Biochemist: The target is NAD(P)H-dependent oxidoreductase subunit E from Brevundimonas sp., possibly just one domain: MGRKDRPIERPGVQADPIYAAAVDRLKATLGIDRGMLLPWLHAVQAEFGYIDDRIVPVVADALNLSRADVHGVVTFYHDFRRQPA

The starting nanobody, numbered sequentially along the chain: QVQLVESGGGLVQAGGSLRLSCAASERISSFAVMGWFRQAPGKEREFVAAILWKFGITDYADSVKGRFTISRDNNKNTISLQMNSLKPEDTAVYYCAAKNDTIGPRDPGYYEHWGQGTQVTVSS

This is the structural model for those sequences.
């Protein structure tokens, strides 16, 4: 029934299972320190070929960053690709 | 009005070092990106370095990578450009710039605020 305990709930942060699995692996291999954001984004791009907008919320949640923070880094650094080739 | 003021320019021999500073009239933490550009006589203004303020993430033009270091000092409300191993090709007026978003940090057309510039001259 109405069963959410109402912590900080973000409606629509439902990730494709592939992205959720990738993020879980990155937590284990790279850790969740905010200073690891660039290594995380490089790893995402290495695995998927680009940084899909749909993974941004999942990365943000994992690192306790806002979506805007993660997006800002993706758009700042010209090496990151936001579309498939 | 946002004001940016560069300092630290001058004359130096090739192989020497200089450190430029840029002071802002407002908190530099209110900008997303700050950068350094330079313009030699008869050339267009070109990108040198940029810093994404919140994370301290930096980007450099290939011609200066490994020689120049952009940094921030929140206590003094400044950014700096440490320039080592200077070459005559580095001779230019150096400009500090700031922008409110993260898009296009290498393009001078995306920067909203500019300093007046400081001359750097590298003699051979």
């Amino acid at each position: 029934m109405g069963r959410k305990d109402r912590p900080i709930e973000r409606p629509g942060v439902q990730a494709d299972p592939i992205y959720a699995a990738a993020v879980d692996r990155l937590k284990a291999t790279l850790g969740i320190d905010r200073g690891m954001l660039l290594p995380w984004l490089h790893a995402v791009q290495a695995e998927f070929g680009y940084i899909d907008d749909r993974i941004v919320p999942v990365v943000a949640d994992a690192l306790n960053l806002s979506r805007a923070d993660v997006h800002g880094v993706v758009t700042f650094y010209h090496d990151f690709r936001r579309q498939p080739a | 009005q946002v004001q940016l003021v560069e300092s630290g320019g001058g004359l130096v021999q090739a192989g020497g070092s200089l450190r430029l500073s840029c002071a802002a009239s407002e908190r530099i933490s209110s900008f997303a990106v700050m950068g350094w550009f330079r313009q030699a006589p008869g050339k267009e203004r070109e990108f040198v370095a940029a810093i994404l303020w919140k994370f301290g993430i930096t980007d450099y033009a290939d011609s200066v990578k490994g020689r120049f270091t952009i940094s921030r000092d929140n206590n003094k409300n400044t950014i700096s450009l440490q320039m080592n191993s200077l070459k005559p090709e580095d001779t230019a007026v150096y400009y500090c710039a700031a922008k409110n978003d993260t898009i296009g940090p290498r393009d001078p057309g995306y920067y909203e605020h500019w300093g007046q510039g400081t001359q750097v001259t590298v003699s051979s």

Structural biologist: Every structure and binding outcome here is a computed prediction, with nothing measured experimentally.

Biochemist: The first round swaps binder Phe55 to Met. This CDR2 ring rests against the target's Leu37, Leu65, Asp69 and Val73. Would that tighten or loosen the predicted grip?

Structural biologist: Neither, likely. Met gives up Leu37 but keeps the rest, so a flexible hydrophobic chain seems an adequate substitute. Phe stays.

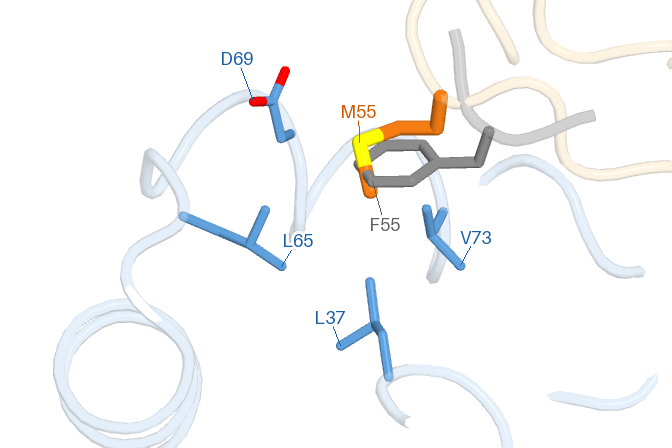
Phe55 to Met by target Leu37, Leu65, Asp69 and Val73, with the old side chain gray, the new orange and target residues blue. Here and below, any dashes link polar atoms that lie close in one sampled model; the discussion ignores those that don't recur across predictions.

Biochemist: With Phe55 to Tyr plus Ile51 to Leu, at a CDR2 residue grazing target Phe76, is binding tightened or loosened?

Structural biologist: Greatly loosened in the prediction, with no reliable placement. Tyrosine's hydroxyl may suit the leucine patch poorly, or Leu51 may disturb the loop.

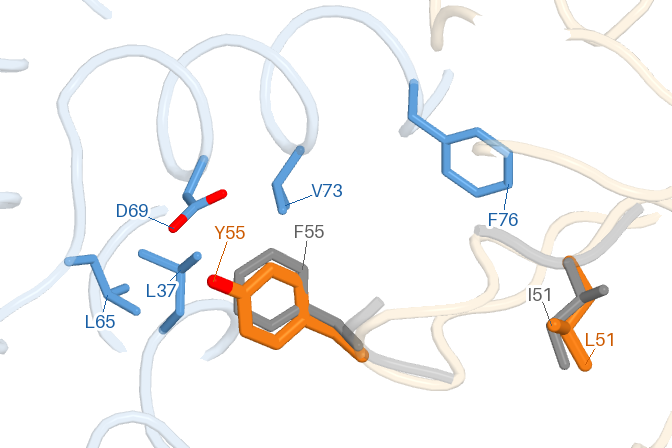
Phe55 to Tyr and Ile51 to Leu, with target Leu37, Leu65, Asp69, Val73 and Phe76.

Biochemist: Would Ala32 to Ser in CDR1 with Glu112 to Arg in CDR3 count as affinity-maturing? Neither original steadily touches the target.

Structural biologist: No, predicted affinity stays flat. The replacements make no steady contact either, and a new touch between binder Arg106 and target His78 brings no evident benefit.

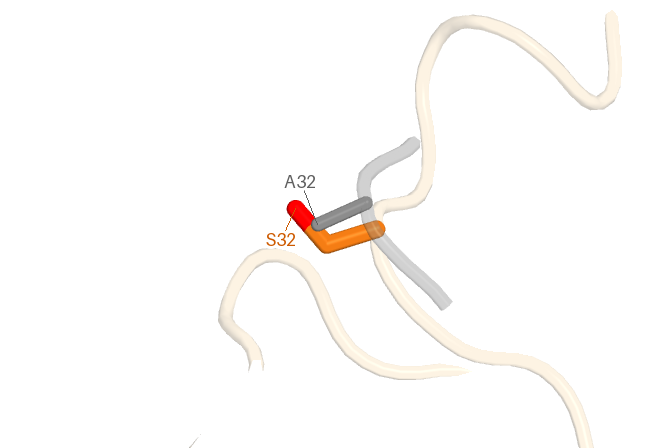
Ala32 to Ser, with no target residue close enough to draw.

Biochemist: Binder Asp59, in CDR2, leans on target Phe76. Would Asp59 to Asn tighten or loosen the grip?

Structural biologist: Loosen it, by prediction, and the pose becomes uncertain. The shapes are similar, so the charge may matter, though the Phe76 contact doesn't explain why.

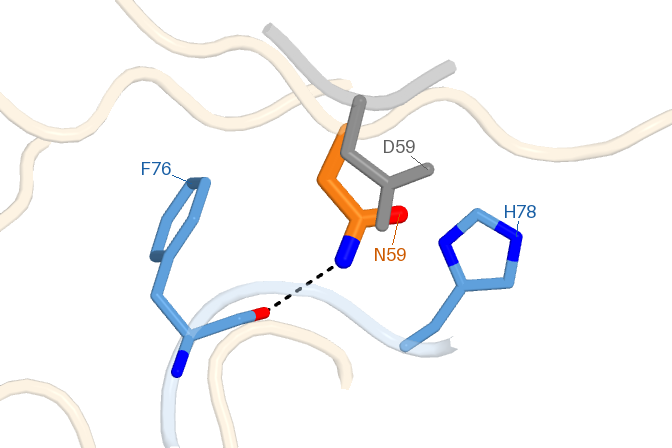
Asp59 to Asn, with target Phe76 and His78.

Biochemist: Now Lys54 to Arg and Ile57 to Tyr, both in CDR2. The lysine forms a salt bridge with target Asp69; the isoleucine contacts target Leu38, Val73, Phe76 and Tyr77. Is binding tightened or loosened?

Structural biologist: Tightened, by the look of the model, and this becomes the incumbent. Arg54 keeps the bridge, although it approaches the target's like-charged Arg34. Tyr57 lets go of Phe76 but retains the others. Its broad ring may cover that hydrophobic surface better, but neither swap can be credited alone.

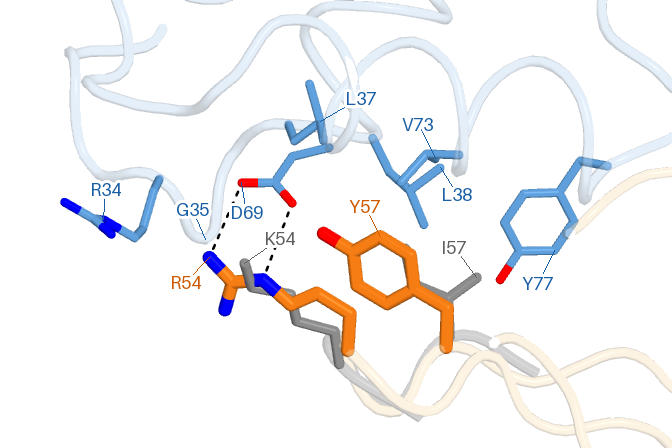
Lys54 to Arg and Ile57 to Tyr, with target Arg34, Leu38, Asp69, Val73 and Tyr77.

Biochemist: Binder Ile103, in CDR3, sits against target Thr75. Would Ile103 to Glu mature affinity?

Structural biologist: No, computed affinity holds level, so Ile stays. Glu only brushes the target's Thr75 and Arg82; perhaps weak charge attraction offsets the lost packing.

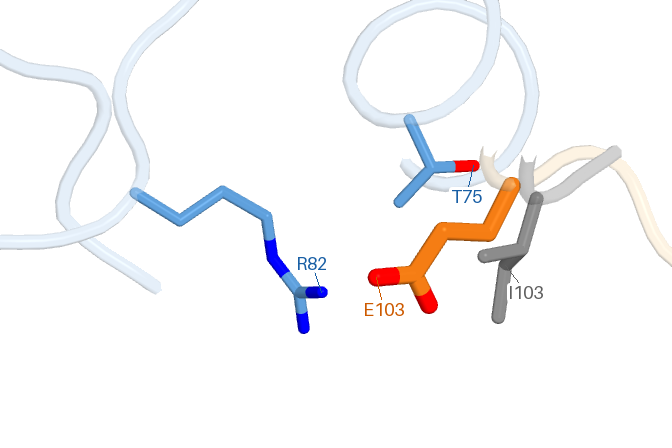
Ile103 to Glu, with target Thr75 and Arg82.

Biochemist: Binder Leu52, in CDR2, nestles against target Val73 and Phe76. Would Leu52 to Asp tighten or loosen the grip?

Structural biologist: The prediction loosens it drastically and finds no convincing pose. Stripping water from a carboxylate to press it against hydrophobic residues is probably costly.

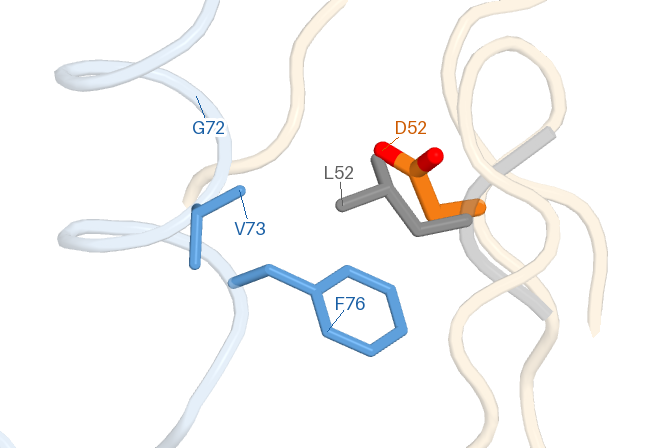
Leu52 to Asp, with target Gly72, Val73 and Phe76.

Biochemist: In CDR3, Thr102 hydrogen-bonds to target Thr75 and the Gly72 backbone, and lies against Gly72 and Phe76. With Thr102 to Tyr, is binding tightened or loosened?

Structural biologist: Sharply loosened, the model suggests, with no trustworthy arrangement. Glycine lets a small residue approach the target helix closely; tyrosine is probably too big and carries its hydroxyl too far out.

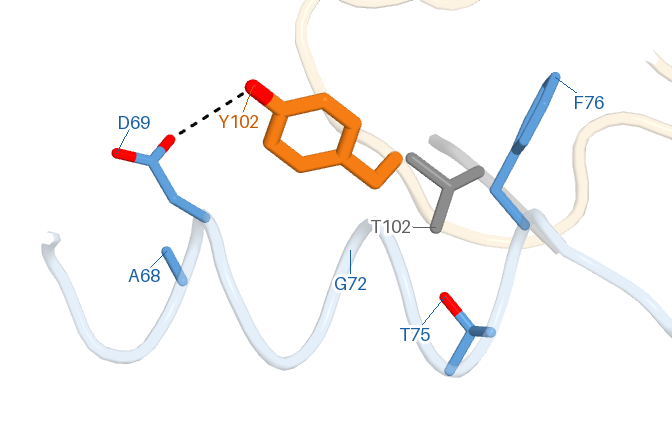
Thr102 to Tyr, with target Asp69, Gly72, Thr75 and Phe76.

Biochemist: Would Tyr57 to Ile with Asp59 to Trp mature affinity? The tyrosine covers target Leu38, Val73 and Tyr77, while the aspartate meets Phe76.

Structural biologist: No, predicted affinity erodes badly and the docking is unresolved. Ile57 was tolerated at the start, so I suspect the bulky, uncharged Trp59, though this round cannot separate them.

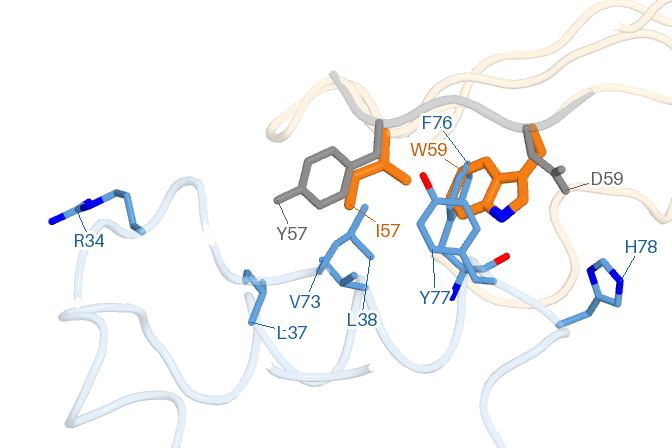
Tyr57 to Ile and Asp59 to Trp laid onto the earlier pose, with target Leu38, Val73, Phe76 and Tyr77.

Biochemist: Phe55 to Met comes up again, now alongside Arg54 and Tyr57. The ring still contacts target Leu37, Leu65, Asp69 and Val73. A tighter or looser grip?

Structural biologist: Tighter, as modelled, and Met55 joins the incumbent. It touches just the target's Leu65 and Asp69. Binder Arg54 no longer crowds target Arg34, while binder Thr102 loses its bond to the Gly72 backbone. Eased repulsion could explain why the swap helps only now, with Arg54 present.

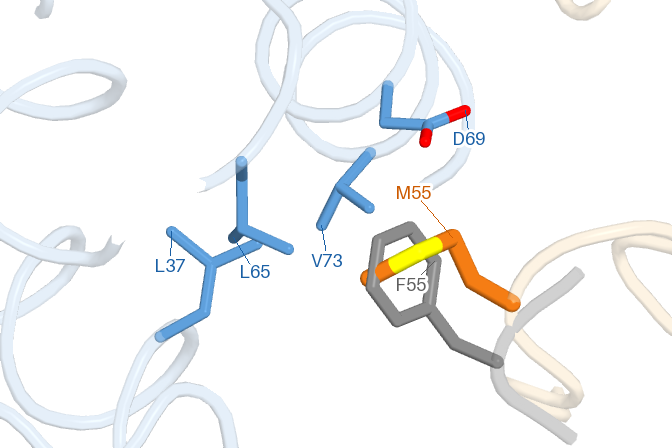
Phe55 to Met, with target Leu37, Leu65, Asp69 and Val73.

Biochemist: Take Leu52 to Gly, at the contact with target Val73 and Phe76, plus Gly104 to Ile, where CDR3 skims Thr75. Is binding tightened or loosened?

Structural biologist: Severely loosened, going by the prediction, with no dependable pose. Losing leucine probably leaves a hydrophobic gap, and Ile104 might also strain its loop.

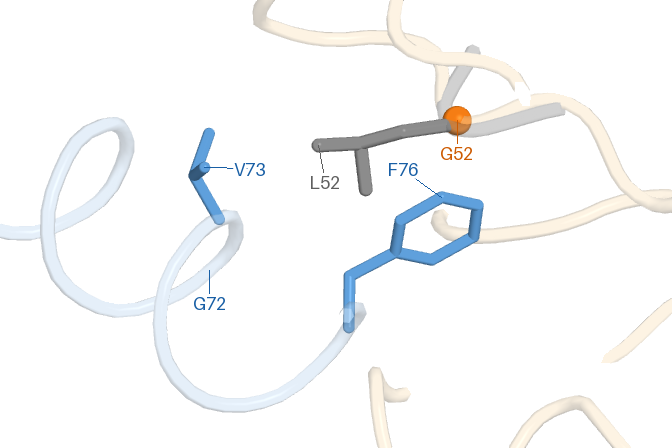
Leu52 to Gly laid onto the earlier pose, with target Gly72, Val73 and Phe76.

Biochemist: Would Gly104 to Asn alone, at that faint contact with target Thr75, mature affinity?

Structural biologist: No, expected affinity is about unchanged. Asn also just skims Thr75, so glycine seems dispensable, but the incumbent keeps it.

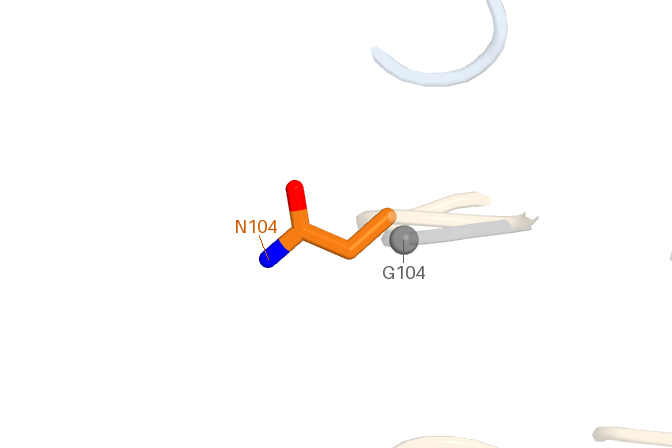
Gly104 to Asn, with no target residue near enough to show.

Biochemist: Ile103 to Glu returns, with Met55 in place and the isoleucine still against target Thr75. Would it tighten or loosen the grip?

Structural biologist: Tighten it, the model says, so Glu103 is carried forward. It again only brushes the target's Thr75 and Arg82. Attraction to the arginine is plausible, but the contacts don't explain the different outcome.

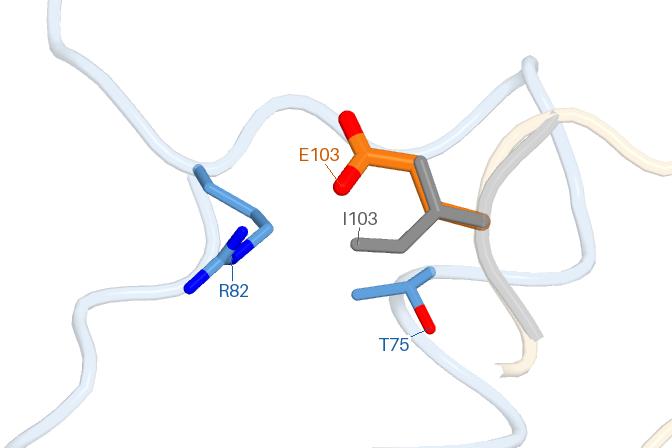
Ile103 to Glu, with target Thr75 and Arg82.

Biochemist: Pro105 in CDR3 presses on target Phe76. With Pro105 to Gln, is binding tightened or loosened?

Structural biologist: Loosened, by the look of the prediction. Gln keeps that contact and even hydrogen-bonds to Phe76's backbone, but proline's compact, loop-stiffening ring may be worth more.

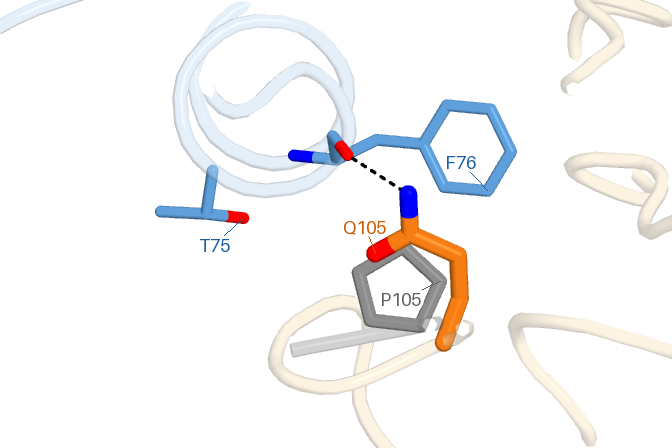
Pro105 to Gln, with target Thr75 and Phe76.

Biochemist: Would Pro105 to Phe, against the same target ring, mature affinity?

Structural biologist: No, computed affinity falls steeply, and no clear pose emerges. Hydrophobicity alone apparently cannot replace proline's size and rigidity.

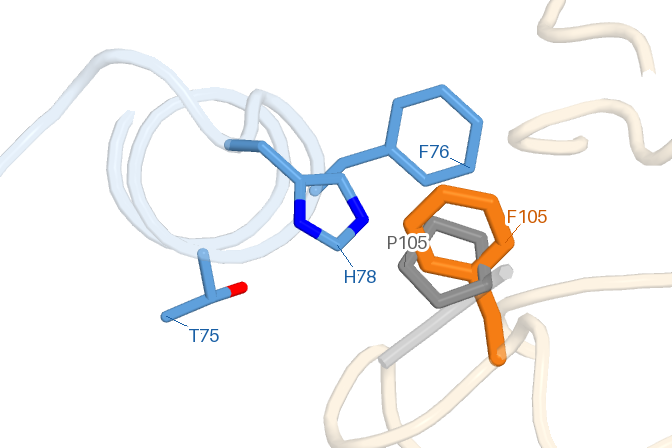
Pro105 to Phe, with target Thr75, Phe76 and His78.

Biochemist: Would Tyr57 to Val, over target Leu38, Val73 and Tyr77, tighten or loosen the grip?

Structural biologist: Loosen it considerably, in the model. Val touches the target's Phe76 and Tyr77 but loses Leu38 and Val73. It seems too short to span a patch that Ile and Tyr both reach across.

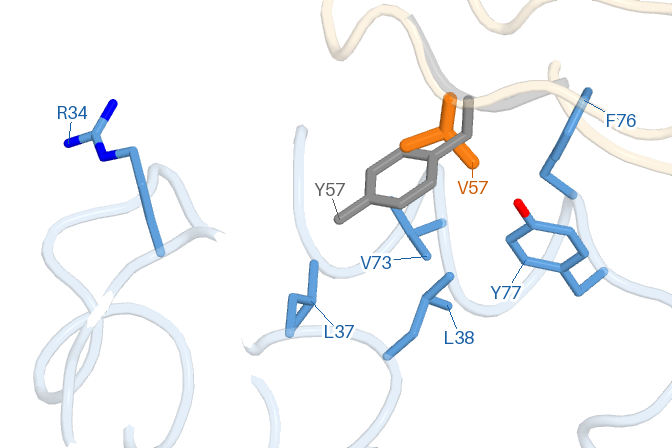
Tyr57 to Val, with target Leu38, Val73, Phe76 and Tyr77.

Biochemist: Next, Leu52 to Asp with Gly104 to Ser. The leucine meets target Val73 and Phe76, and the glycine grazes Thr75. Is binding tightened or loosened?

Structural biologist: Predicted binding is much looser. Asp52 keeps Phe76 but loses Val73, and Ser104 still grazes Thr75. Binder Tyr57 and Thr102 pick up target Phe76, and binder Asp59 picks up Tyr77, without compensating. Asp52 is the likelier cause, having been damaging alone.

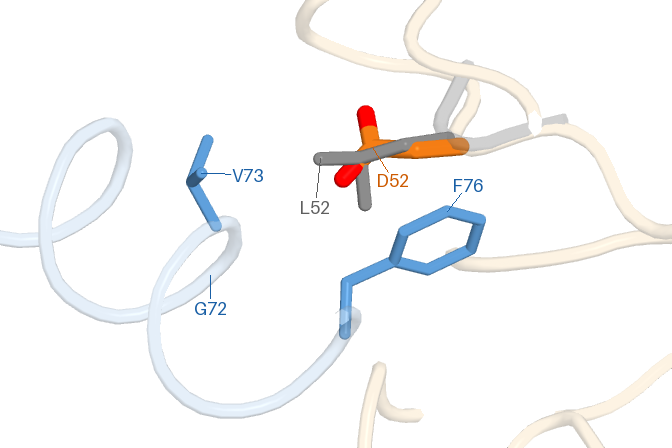
Leu52 to Asp, with target Gly72, Val73 and Phe76.

Biochemist: Would Leu52 to Pro with Thr102 to Asp mature affinity? The leucine lies on target Val73 and Phe76; the threonine contacts Gly72 and hydrogen-bonds to Thr75.

Structural biologist: No, modelled affinity erodes heavily, leaving no credible pose. Proline may distort CDR2, and aspartate may bury a charge against the helix. Either could suffice.

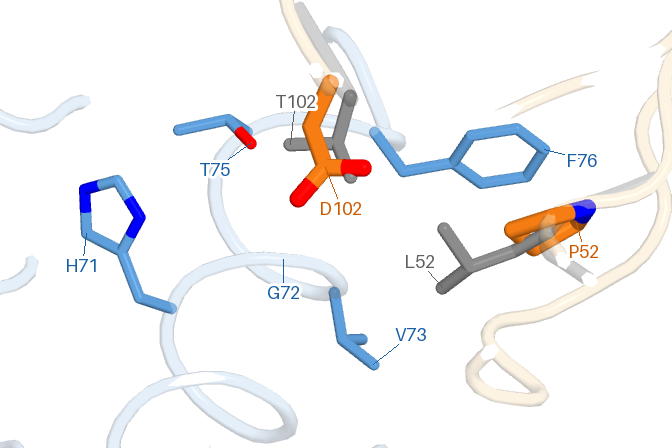
Leu52 to Pro and Thr102 to Asp laid onto the earlier pose, with target Gly72, Val73, Thr75 and Phe76.

Biochemist: Which design comes out best overall?

Structural biologist: The incumbent carrying Arg54, Met55, Tyr57 and Glu103. Its predicted binding is far better than the start's, with a moderately confident interface: QVQLVESGGGLVQAGGSLRLSCAASERISSFAVMGWFRQAPGKEREFVAAILWRMGYTDYADSVKGRFTISRDNNKNTISLQMNSLKPEDTAVYYCAAKNDTEGPRDPGYYEHWGQGTQVTVSS

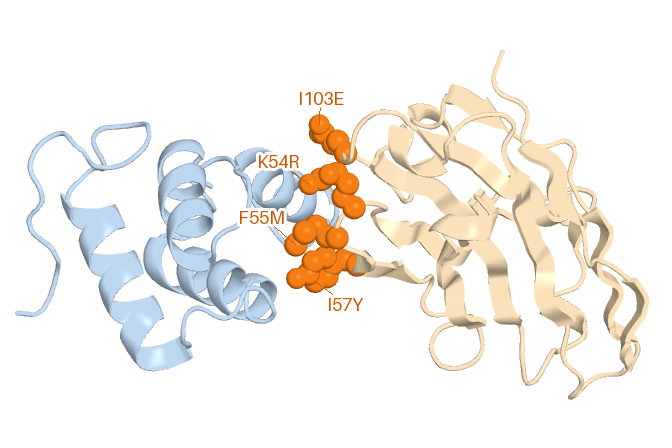
The final complex, with target pale blue, binder pale orange and side chains differing from the start as orange spheres.

Biochemist: So what does this target want from a binder?

Structural biologist: The predictions favor close packing around the target's helical Phe76, supplied by binder Val33, Ala50, Leu52, Asp59 and Pro105. They favor hydrophobic leucine at 52, which also covers target Val73, rigid proline at 105, and aspartate at 59. Binder position 57 needs enough reach for target Leu38, Val73 and Tyr77, as tyrosine has, while neighboring Thr58 hydrogen-bonds through its backbone to Tyr77. A small hydroxyl-bearing residue at binder 102 suits target Gly72 and Thr75.

They also favor a positive residue at binder 54 for target Asp69, ideally clear of Arg34. Met55 against target Leu65 and Glu103 near target Arg82 help only after other swaps, so a neutral change can deserve another try. Avoid charge at binder 52, a short side chain at 57, bulk at 102 or 105, and probably losing the acid at 59.